Side-chain edits in a nanobody against a phosphopantetheinyl transferase

A glutamine on one of the target's strands lies in the middle of the site considered here, with a histidine and a pair of aspartates to one side and a stretch of small nonpolar residues to the other. The target is the phosphopantetheinyl transferase of Bradyrhizobium cosmicum, possibly a single domain of it, and the binder is a nanobody. Every structure and binding effect below is a model prediction, and experiments might show something different.

Target sequence: MDTGKLLFVIKEAFYKSYFPVTGTFLEFHDVSVTIDMHDQSFHAELVQLSKPSLAGYRVIQGRFGNSCGHMVAVVAMPVQQSTARR

Starting nanobody: QVQLQESGGGLVQAGGSLRLSCAASGSVSSRNRRTWYRQAPGKQREWVATMTSSGRTTYASSVEGRFTLSRDNAKNTVYLQMNSLKPEDTAVYYCNLFQDNRNYWGQGTQVTVSS

Co-folded model of the target and the binder:
């Protein structure tokens, strides 16, 4: 497993979710990632305090894996879940 | 769908301890991450600690050494043992469950640490 490539893929997924909402560019060191290889999950923390949070959150969770031979990562925006309606 | 219920919050003196619980019910997967966040008035929600599906724990630097996550898989419950509490730990504490690329939240429990 190329850990450097995985880290880049995860940070890129975070950046792609971040820029459209905030209008702010992030540098590589602005985000700290904690990876769990056991369940292929991660959380990413916006550690640069001068940069705005993503919709009120500084930590976002996600998952990674392989799709059609490519390493991919998907972040999930935190949302409140409720009992299903309609 | 998953429902979370926090409990164990309250008022405590600085230096004291509290244990928070977060019970999960509904369609809980064995592959979930359990996280505590906190939010003080006028501040952004702050990550506190995460337990992975394998049981590994990570902590924010502000709480490491003082707070401990544990779990009871039979009850689908995680616990946050908070020791050596400080006034700056005062916040609403929220539990989060992450599975199937979705986040689930409890309604929060107030922790107030008086000096």
């Amino acid at each position: 497993m190329d850990t450097g490539k995985l880290l880049f893929v995860i940070k890129e997924a975070f950046y792609k979710s971040y820029f459209p909402v905030t209008g702010t560019f992030l540098e590589f060191h602005d985000v700290s990632v904690t990876i769990d290889m056991h369940d292929q999950s991660f959380h990413a923390e916006l550690v640069q305090l001068s940069k705005p949070s993503l919709a009120g959150y500084r930590v976002i969770q996600g998952r990674f894996g392989n799709s059609c031979g490519h390493m991919v990562a998907v972040v999930a925006m935190p949302v409140q879940q409720s009992t299903a309606r309609r | 769908q998953v429902q979370l219920q926090e409990s164990g919050g309250g008022l405590v003196q600085a230096g004291g301890s509290l244990r928070l619980s977060c019970a999960a019910s509904g369609s809980v997967s064995s592959r979930n991450r359990r996280t505590w966040y906190r939010q003080a008035p006028g501040k952004q929600r702050e990550w506190v600690a995460t337990m992975t599906s394998s049981g590994r724990t990570t902590y924010a630097s502000s709480v490491e050494g003082r707070f401990t996550l544990s779990r009871d898989n039979a009850k689908n419950t995680v616990y946050l043992q908070m020791n050596s509490l400080k006034p700056e730990d005062t916040a609403v504490y929220y539990c989060n469950l992450f599975q199937d690329n979705r986040n689930y939240w409890g309604q929060g429990t107030q922790v107030t640490v008086s000096s």

Numbering is sequential along each chain and follows no antibody scheme. Residues belong to the binder unless assigned to the target, whose central glutamine is Gln61. Each trial edits the best design so far, called the parent sequence, and is compared with it.

Trial 1. Following T35Q/Y104H, predicted binding to the target is enhanced. In CDR1, Thr35 only grazes target Gln61, whereas the longer glutamine packs against it. In CDR3, Tyr104 brushes target Gln81, and histidine keeps no steady contact. Asn96 and Asn103 both lose hydrogen bonds to target Gln61. The new packing may outweigh these losses, although this trial cannot separate the edits. Both are carried forward.

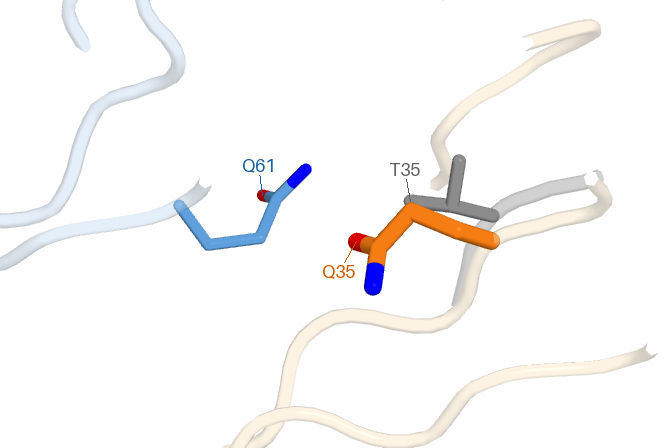
T35Q beside target Gln61, with the old side chain gray, the new one orange and target residues blue. Each close-up shows one of several predicted models, with close polar atoms joined by dashes; the text follows the consensus of the predictions, so the two can differ.

Trial 2. The F98Y variant is predicted to be a much stronger binder than the parent sequence. Phe98, in CDR3, lies against target Gln61, Gly62, Arg63 and Ala76. Tyrosine keeps most of that packing and trades its packing on target Arg63 for a hydrogen bond to that residue's backbone. The added hydroxyl probably anchors a ring that already fits. Although Ser53 stops packing on target Asp39, the edit is kept.

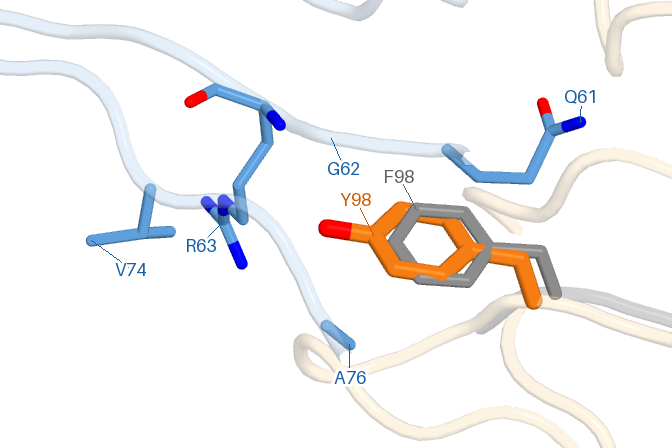
F98Y with target Gln61, Gly62, Arg63, Val74 and Ala76.

Trial 3. Carrying Q35E/S53R, the binder is predicted to underperform the parent sequence by a wide margin. In the parent, Gln35 packs on target Gln61, and Ser53 in CDR2 hydrogen-bonds to target Asp39 through both backbone and side chain. The variant has no reliable placement, so its contacts are unknown. A buried glutamate charge or an oversized arginine could be responsible, and neither is kept.

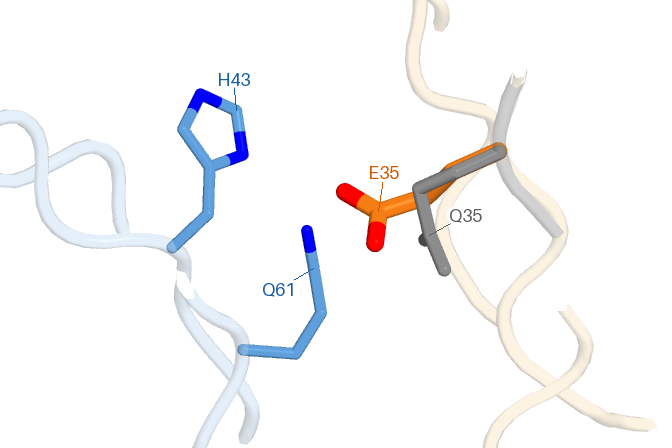
Q35E, overlaid on the parent pose, with target His43 and Gln61.

Trial 4. For the H104Y variant, we would expect binding on par with that of the parent sequence. Neither ring touches the target steadily, which presumably explains the tolerance. His104 stays, and the result suggests that Y104H contributed little in trial 1.

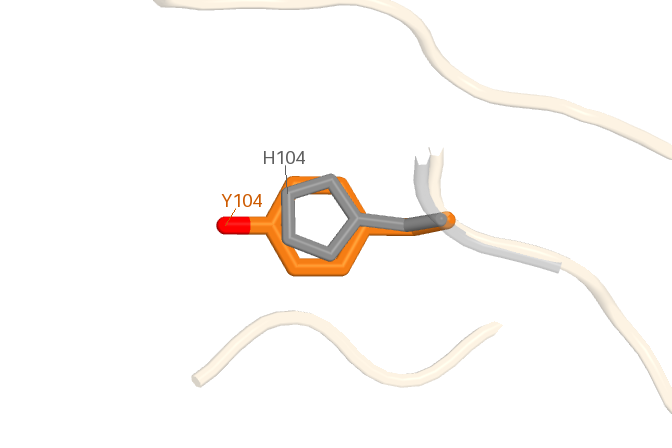
H104Y, with no target residue near enough to be drawn.

Trial 5. The Q35T edit severely compromises predicted affinity for the target. The shorter threonine again scarcely reaches target Gln61, and Asn103 loses a hydrogen bond to the backbone of target Ala76. Asn96 regains its bond to target Gln61 and Ser53 its packing on target Asp39, evidently without compensating. This reversal isolates the value of Gln35, which is retained.

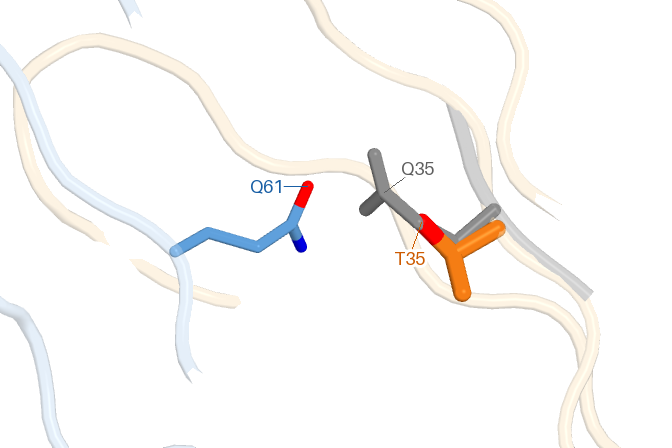
Q35T beside target Gln61.

Trial 6. Following N103W, predicted binding is greatly reduced. Asn103, in CDR3, hydrogen-bonds to the backbone of target Ala76 and Met77 and rests on target Pro78. Tryptophan might stack on a proline, but it is much bulkier and unlikely to reproduce the amide's bonds. The model cannot dock the variant convincingly, and Asn103 stays.

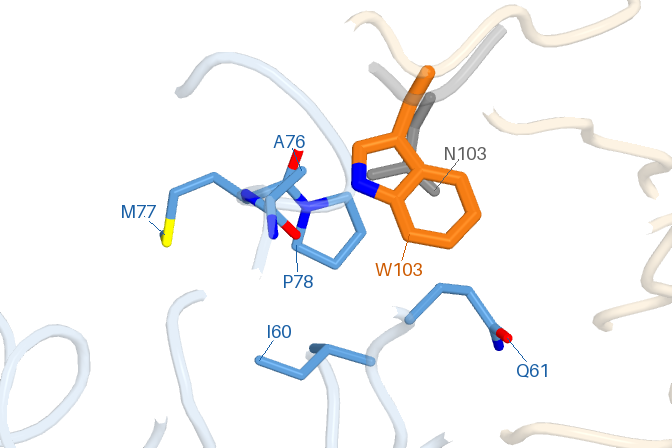
N103W, overlaid on the parent pose, with target Ala76, Met77 and Pro78.

Trial 7. The R56N/H104Y variant is predicted to be a stronger binder than the parent sequence. Arg56, in CDR2, makes only glancing contact with target Asp36 despite their opposite charges, whereas asparagine hydrogen-bonds to it. Position 104 remains free of steady contacts. Since H104Y alone was neutral, the gain probably comes from the short, well-placed amide of Asn56. Both edits enter the parent sequence.

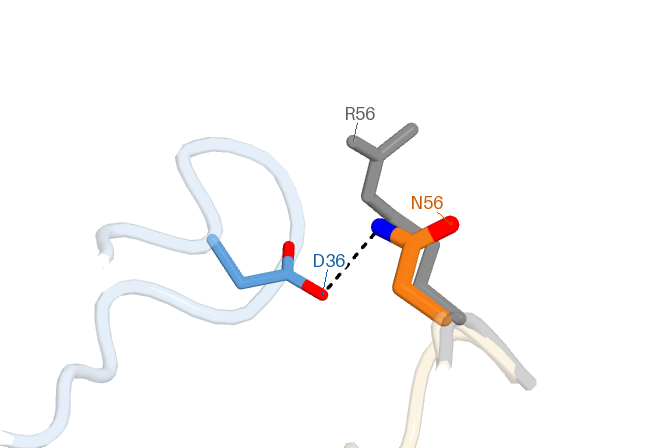
R56N beside target Asp36.

Trial 8. With N101K, the binder is predicted to fall far short of the parent sequence. Asn101, in CDR3, packs on target Val74 and Ala76 and hydrogen-bonds to the backbone of target Val75 and Ala76. An amide can both donate and accept at an exposed strand edge, while lysine only donates and reaches farther. This mismatch may explain why no dependable complex emerges, and the edit is dropped.

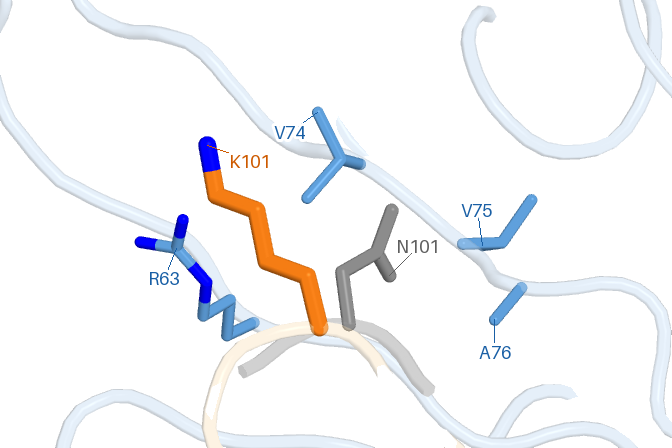
N101K, overlaid on the parent pose, with target Arg63, Val74, Val75 and Ala76.

Trial 9. For T50Q, we would expect much weaker binding than that of the parent sequence. Thr50, in CDR2, has only marginal contact with target His43 and Gln61, so lost contacts hardly explain the result. The variant's pose is uncertain, but a longer side chain may crowd this part of the interface. Thr50 remains.

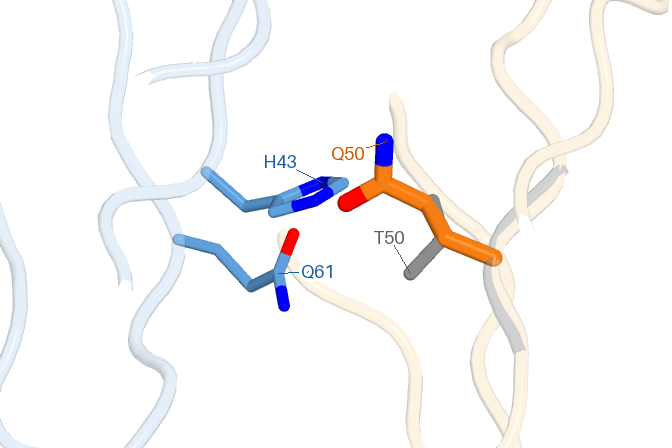
T50Q, overlaid on the parent pose, with target His43 and Gln61.

Trial 10. The Q35H/N103Y pair sharply lowers predicted affinity. Rings replace two amides, one packed on target Gln61 and the other bonded to the backbone of target Ala76 beside target Pro78. Either ring could fit poorly, but with no trustworthy pose their effects cannot be separated. Both are discarded.

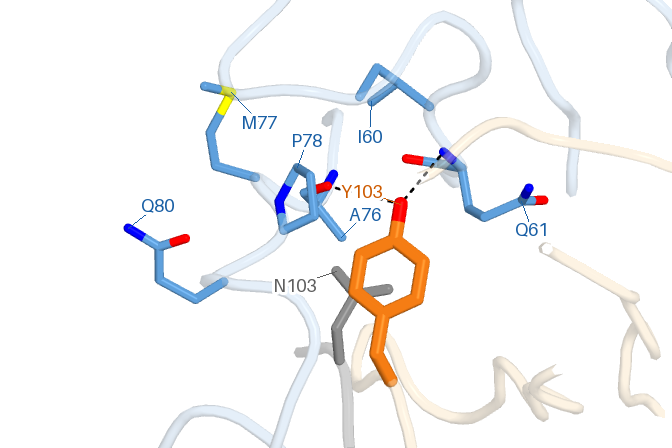
N103Y with target Gln61, Ala76, Met77 and Pro78.

Trial 11. Following R33L, predicted binding is heavily reduced. Arg33, in CDR1, hydrogen-bonds to target Ser41, His43 and Gln61 and to the backbone of target Phe42, while packing on target Ser41 and Phe42. Leucine offers neither the reach nor the donors of a guanidinium group. The loss of this network plausibly explains why the variant finds no settled position, and Arg33 is kept.

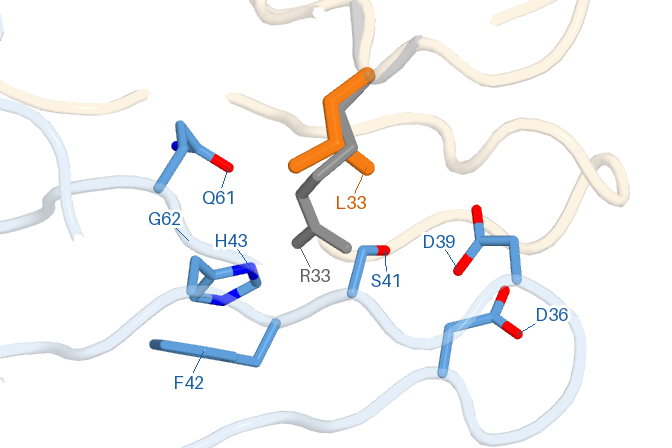
R33L, overlaid on the parent pose, with target Ser41, Phe42, His43 and Gln61.

Trial 12. The R33T/T52I variant is predicted to be a far weaker binder than the parent sequence. Threonine is polar but probably too short to span the partners of Arg33. In CDR2, isoleucine removes the hydroxyl with which Thr52 bonds to target Asp36. No reliable structure is obtained, and the cost of each edit is unresolved. Neither is adopted.

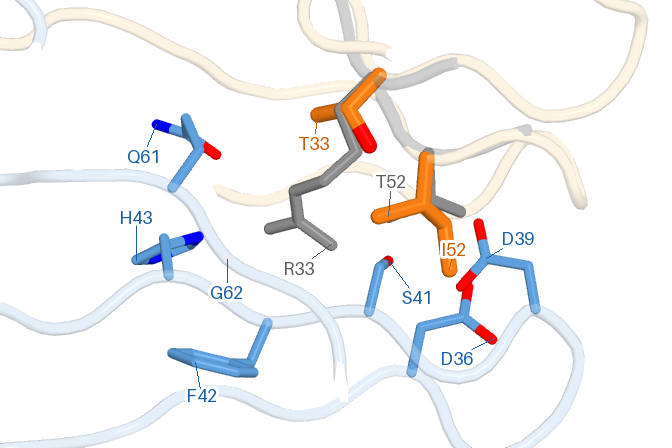
R33T/T52I, overlaid on the parent pose, with target Asp36, Ser41, Phe42, His43 and Gln61.

Trial 13. Carrying S54R/T58W, the binder is predicted to underperform the parent sequence badly. In the parent's CDR2, Ser54 hydrogen-bonds to target Asp36 and Thr58 packs on target His43. Both replacements are much larger and may not fit, even though arginine complements the nearby charge. The binding mode is left uncertain, and the pair is set aside.

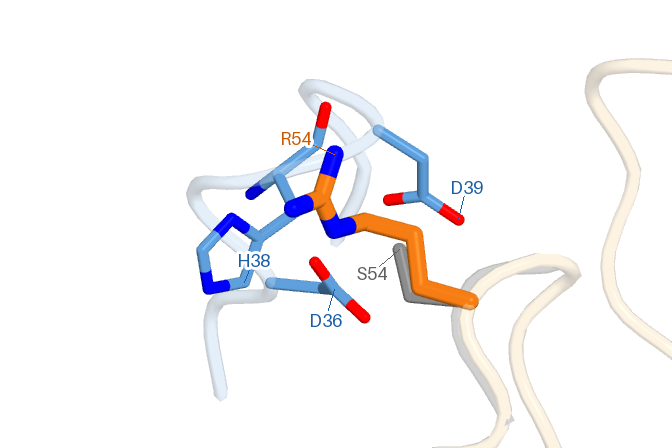
S54R, overlaid on the parent pose, with target Asp36, His38 and Asp39.

Trial 14. For T50D/N103R, we would expect binding far below that of the parent sequence. Aspartate brings a charge near target His43 and Gln61, where it may be hard to solvate, and arginine replaces the compact amide bonded to the backbone of target Ala76. Either could account for the lack of a credible pose. The parent is unchanged.

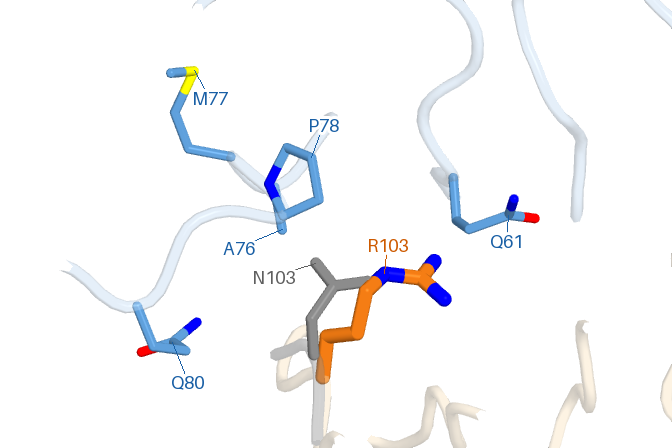
N103R, overlaid on the parent pose, with target Gln61, Ala76, Met77 and Pro78.

Trial 15. The S54G/N103R pair strongly compromises predicted affinity. Glycine removes the hydroxyl that bonds to target Asp36 and may loosen CDR2, while Asn103 is again lost. The variant is not placed with any certainty and is dropped. Its shared edit with trial 14 casts suspicion on N103R without isolating it.

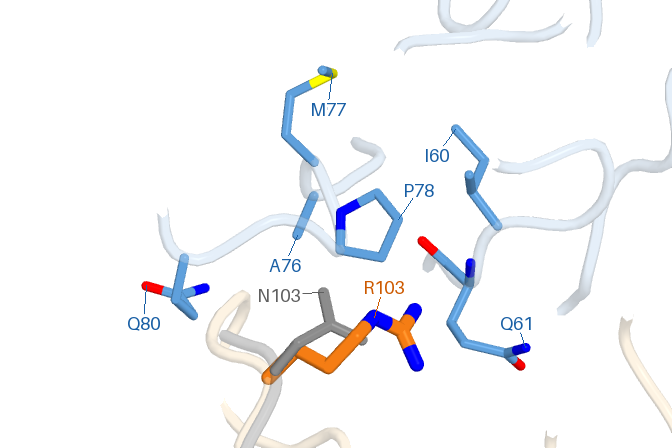
N103R, overlaid on the parent pose, with target Ile60, Gln61, Ala76, Met77 and Pro78.

Trial 16. Following S54N/Y98I, predicted binding is much reduced. Asparagine could in principle still bond to target Asp36, but isoleucine lacks both the flat ring of Tyr98 and the hydroxyl that reaches the backbone of target Arg63. Y98I therefore seems the likelier cause, though there is no dependable pose to check. Neither edit is retained.

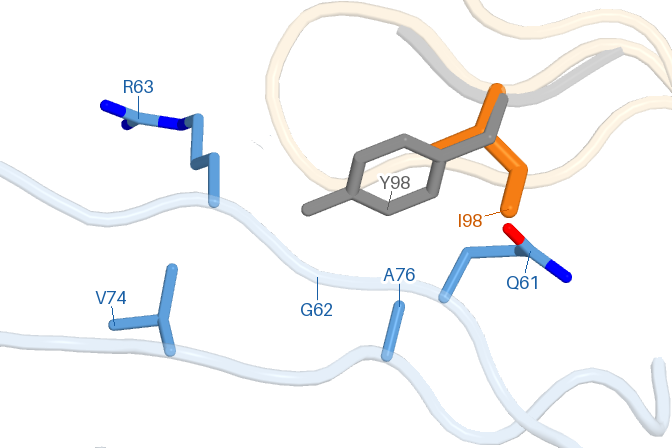
Y98I, overlaid on the parent pose, with target Gln61, Gly62, Arg63 and Ala76.

Trial 17. The Y98W variant is predicted to be a much weaker binder than the parent sequence. Tyr98 lies over target Gln61, Gly62 and Ala76 with its hydroxyl at the backbone of target Arg63. Tryptophan is wider and presents its donor elsewhere, and it yields no convincing complex. Aromatic character alone appears insufficient, and Tyr98 stays.

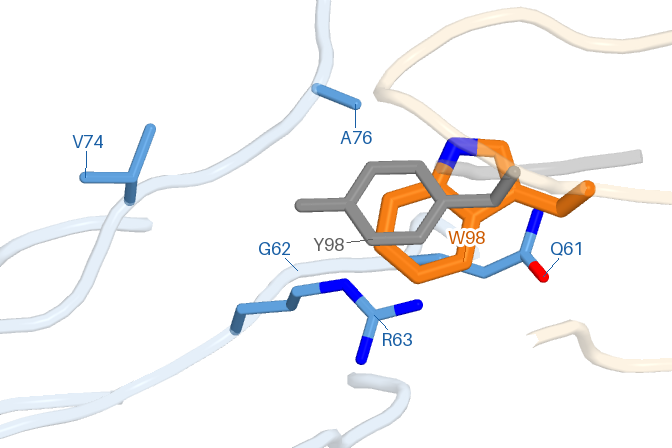
Y98W with target Gln61, Gly62, Arg63, Val74 and Ala76.

Trial 18. With Q35L/N103A, the binder is predicted to trail the parent sequence by a large margin. Leucine sets a nonpolar group against target Gln61, and the alanine side chain cannot bond to the backbone of target Ala76. Neither adds much bulk, so the undetermined pose may reflect the loss of one or both amides. Both edits are dropped.

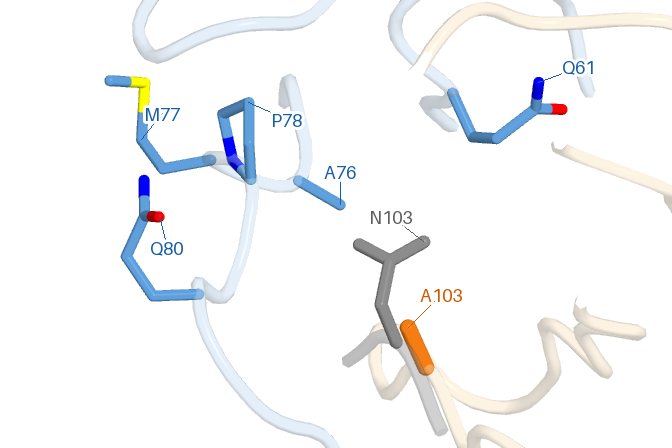
N103A with target Gln61, Ala76, Met77 and Pro78.

Trial 19. For T58I/Y98N, we would expect far weaker binding than that of the parent sequence. Isoleucine might preserve the packing of Thr58 on target His43, but asparagine is probably too small to cover the surface beneath Tyr98 or reach the backbone of target Arg63. The model offers no firm arrangement, so the individual effects remain unknown. Neither is kept.

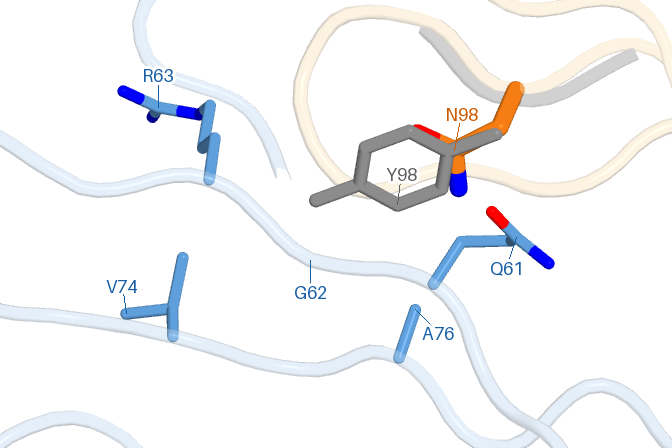
Y98N, overlaid on the parent pose, with target Gln61, Gly62, Arg63 and Ala76.

The best design overall is that of trial 7. It differs from the start by T35Q/R56N/F98Y, position 104 having returned to tyrosine. Its interface is modelled with confidence, and its predicted binding is far stronger than that of the starting nanobody.

Final sequence: QVQLQESGGGLVQAGGSLRLSCAASGSVSSRNRRQWYRQAPGKQREWVATMTSSGNTTYASSVEGRFTLSRDNAKNTVYLQMNSLKPEDTAVYYCNLYQDNRNYWGQGTQVTVSS

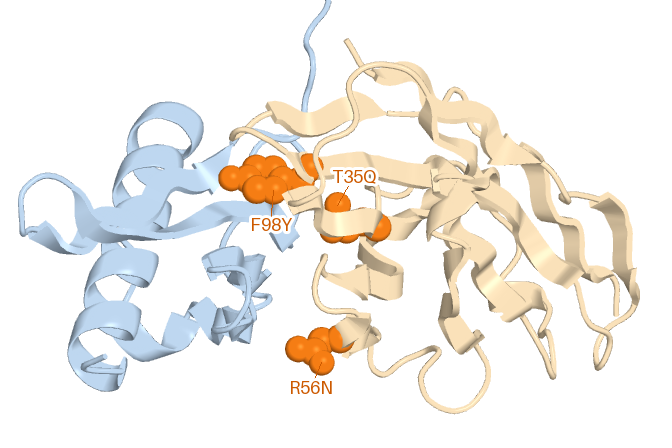
The final complex, with the target pale blue, the binder pale orange and side chains that differ from the start as orange spheres.

The predictions favor a binder that surrounds target Gln61 with well-fitted, mostly polar side chains. Position 33 calls for the reach and multiple donors of arginine, position 35 for glutamine, and position 98 for a tyrosine that both packs and bonds to the backbone of target Arg63. Asparagines at 101 and 103 suit the exposed backbone around target Ala76. Target Asp36 and Asp39 are served by short, neutral hydrogen-bonding residues: Thr52, Ser53, Ser54 and Asn56. Framework residues Tyr37, Gln44, Arg45, Trp47 and Trp105 complete the interface, chiefly around target Tyr57 and Val59, but remain untested. Position 104 accepts either histidine or tyrosine.

The predictions disfavor shortening Arg33 or Gln35, replacing the tyrosine ring at 98, and enlarging positions 50, 101 or 103. Arginines introduced opposite the target's aspartates also fare poorly, although only as members of paired edits. At this site, side-chain length and hydrogen-bond geometry appear to matter more than added bulk or complementary charge.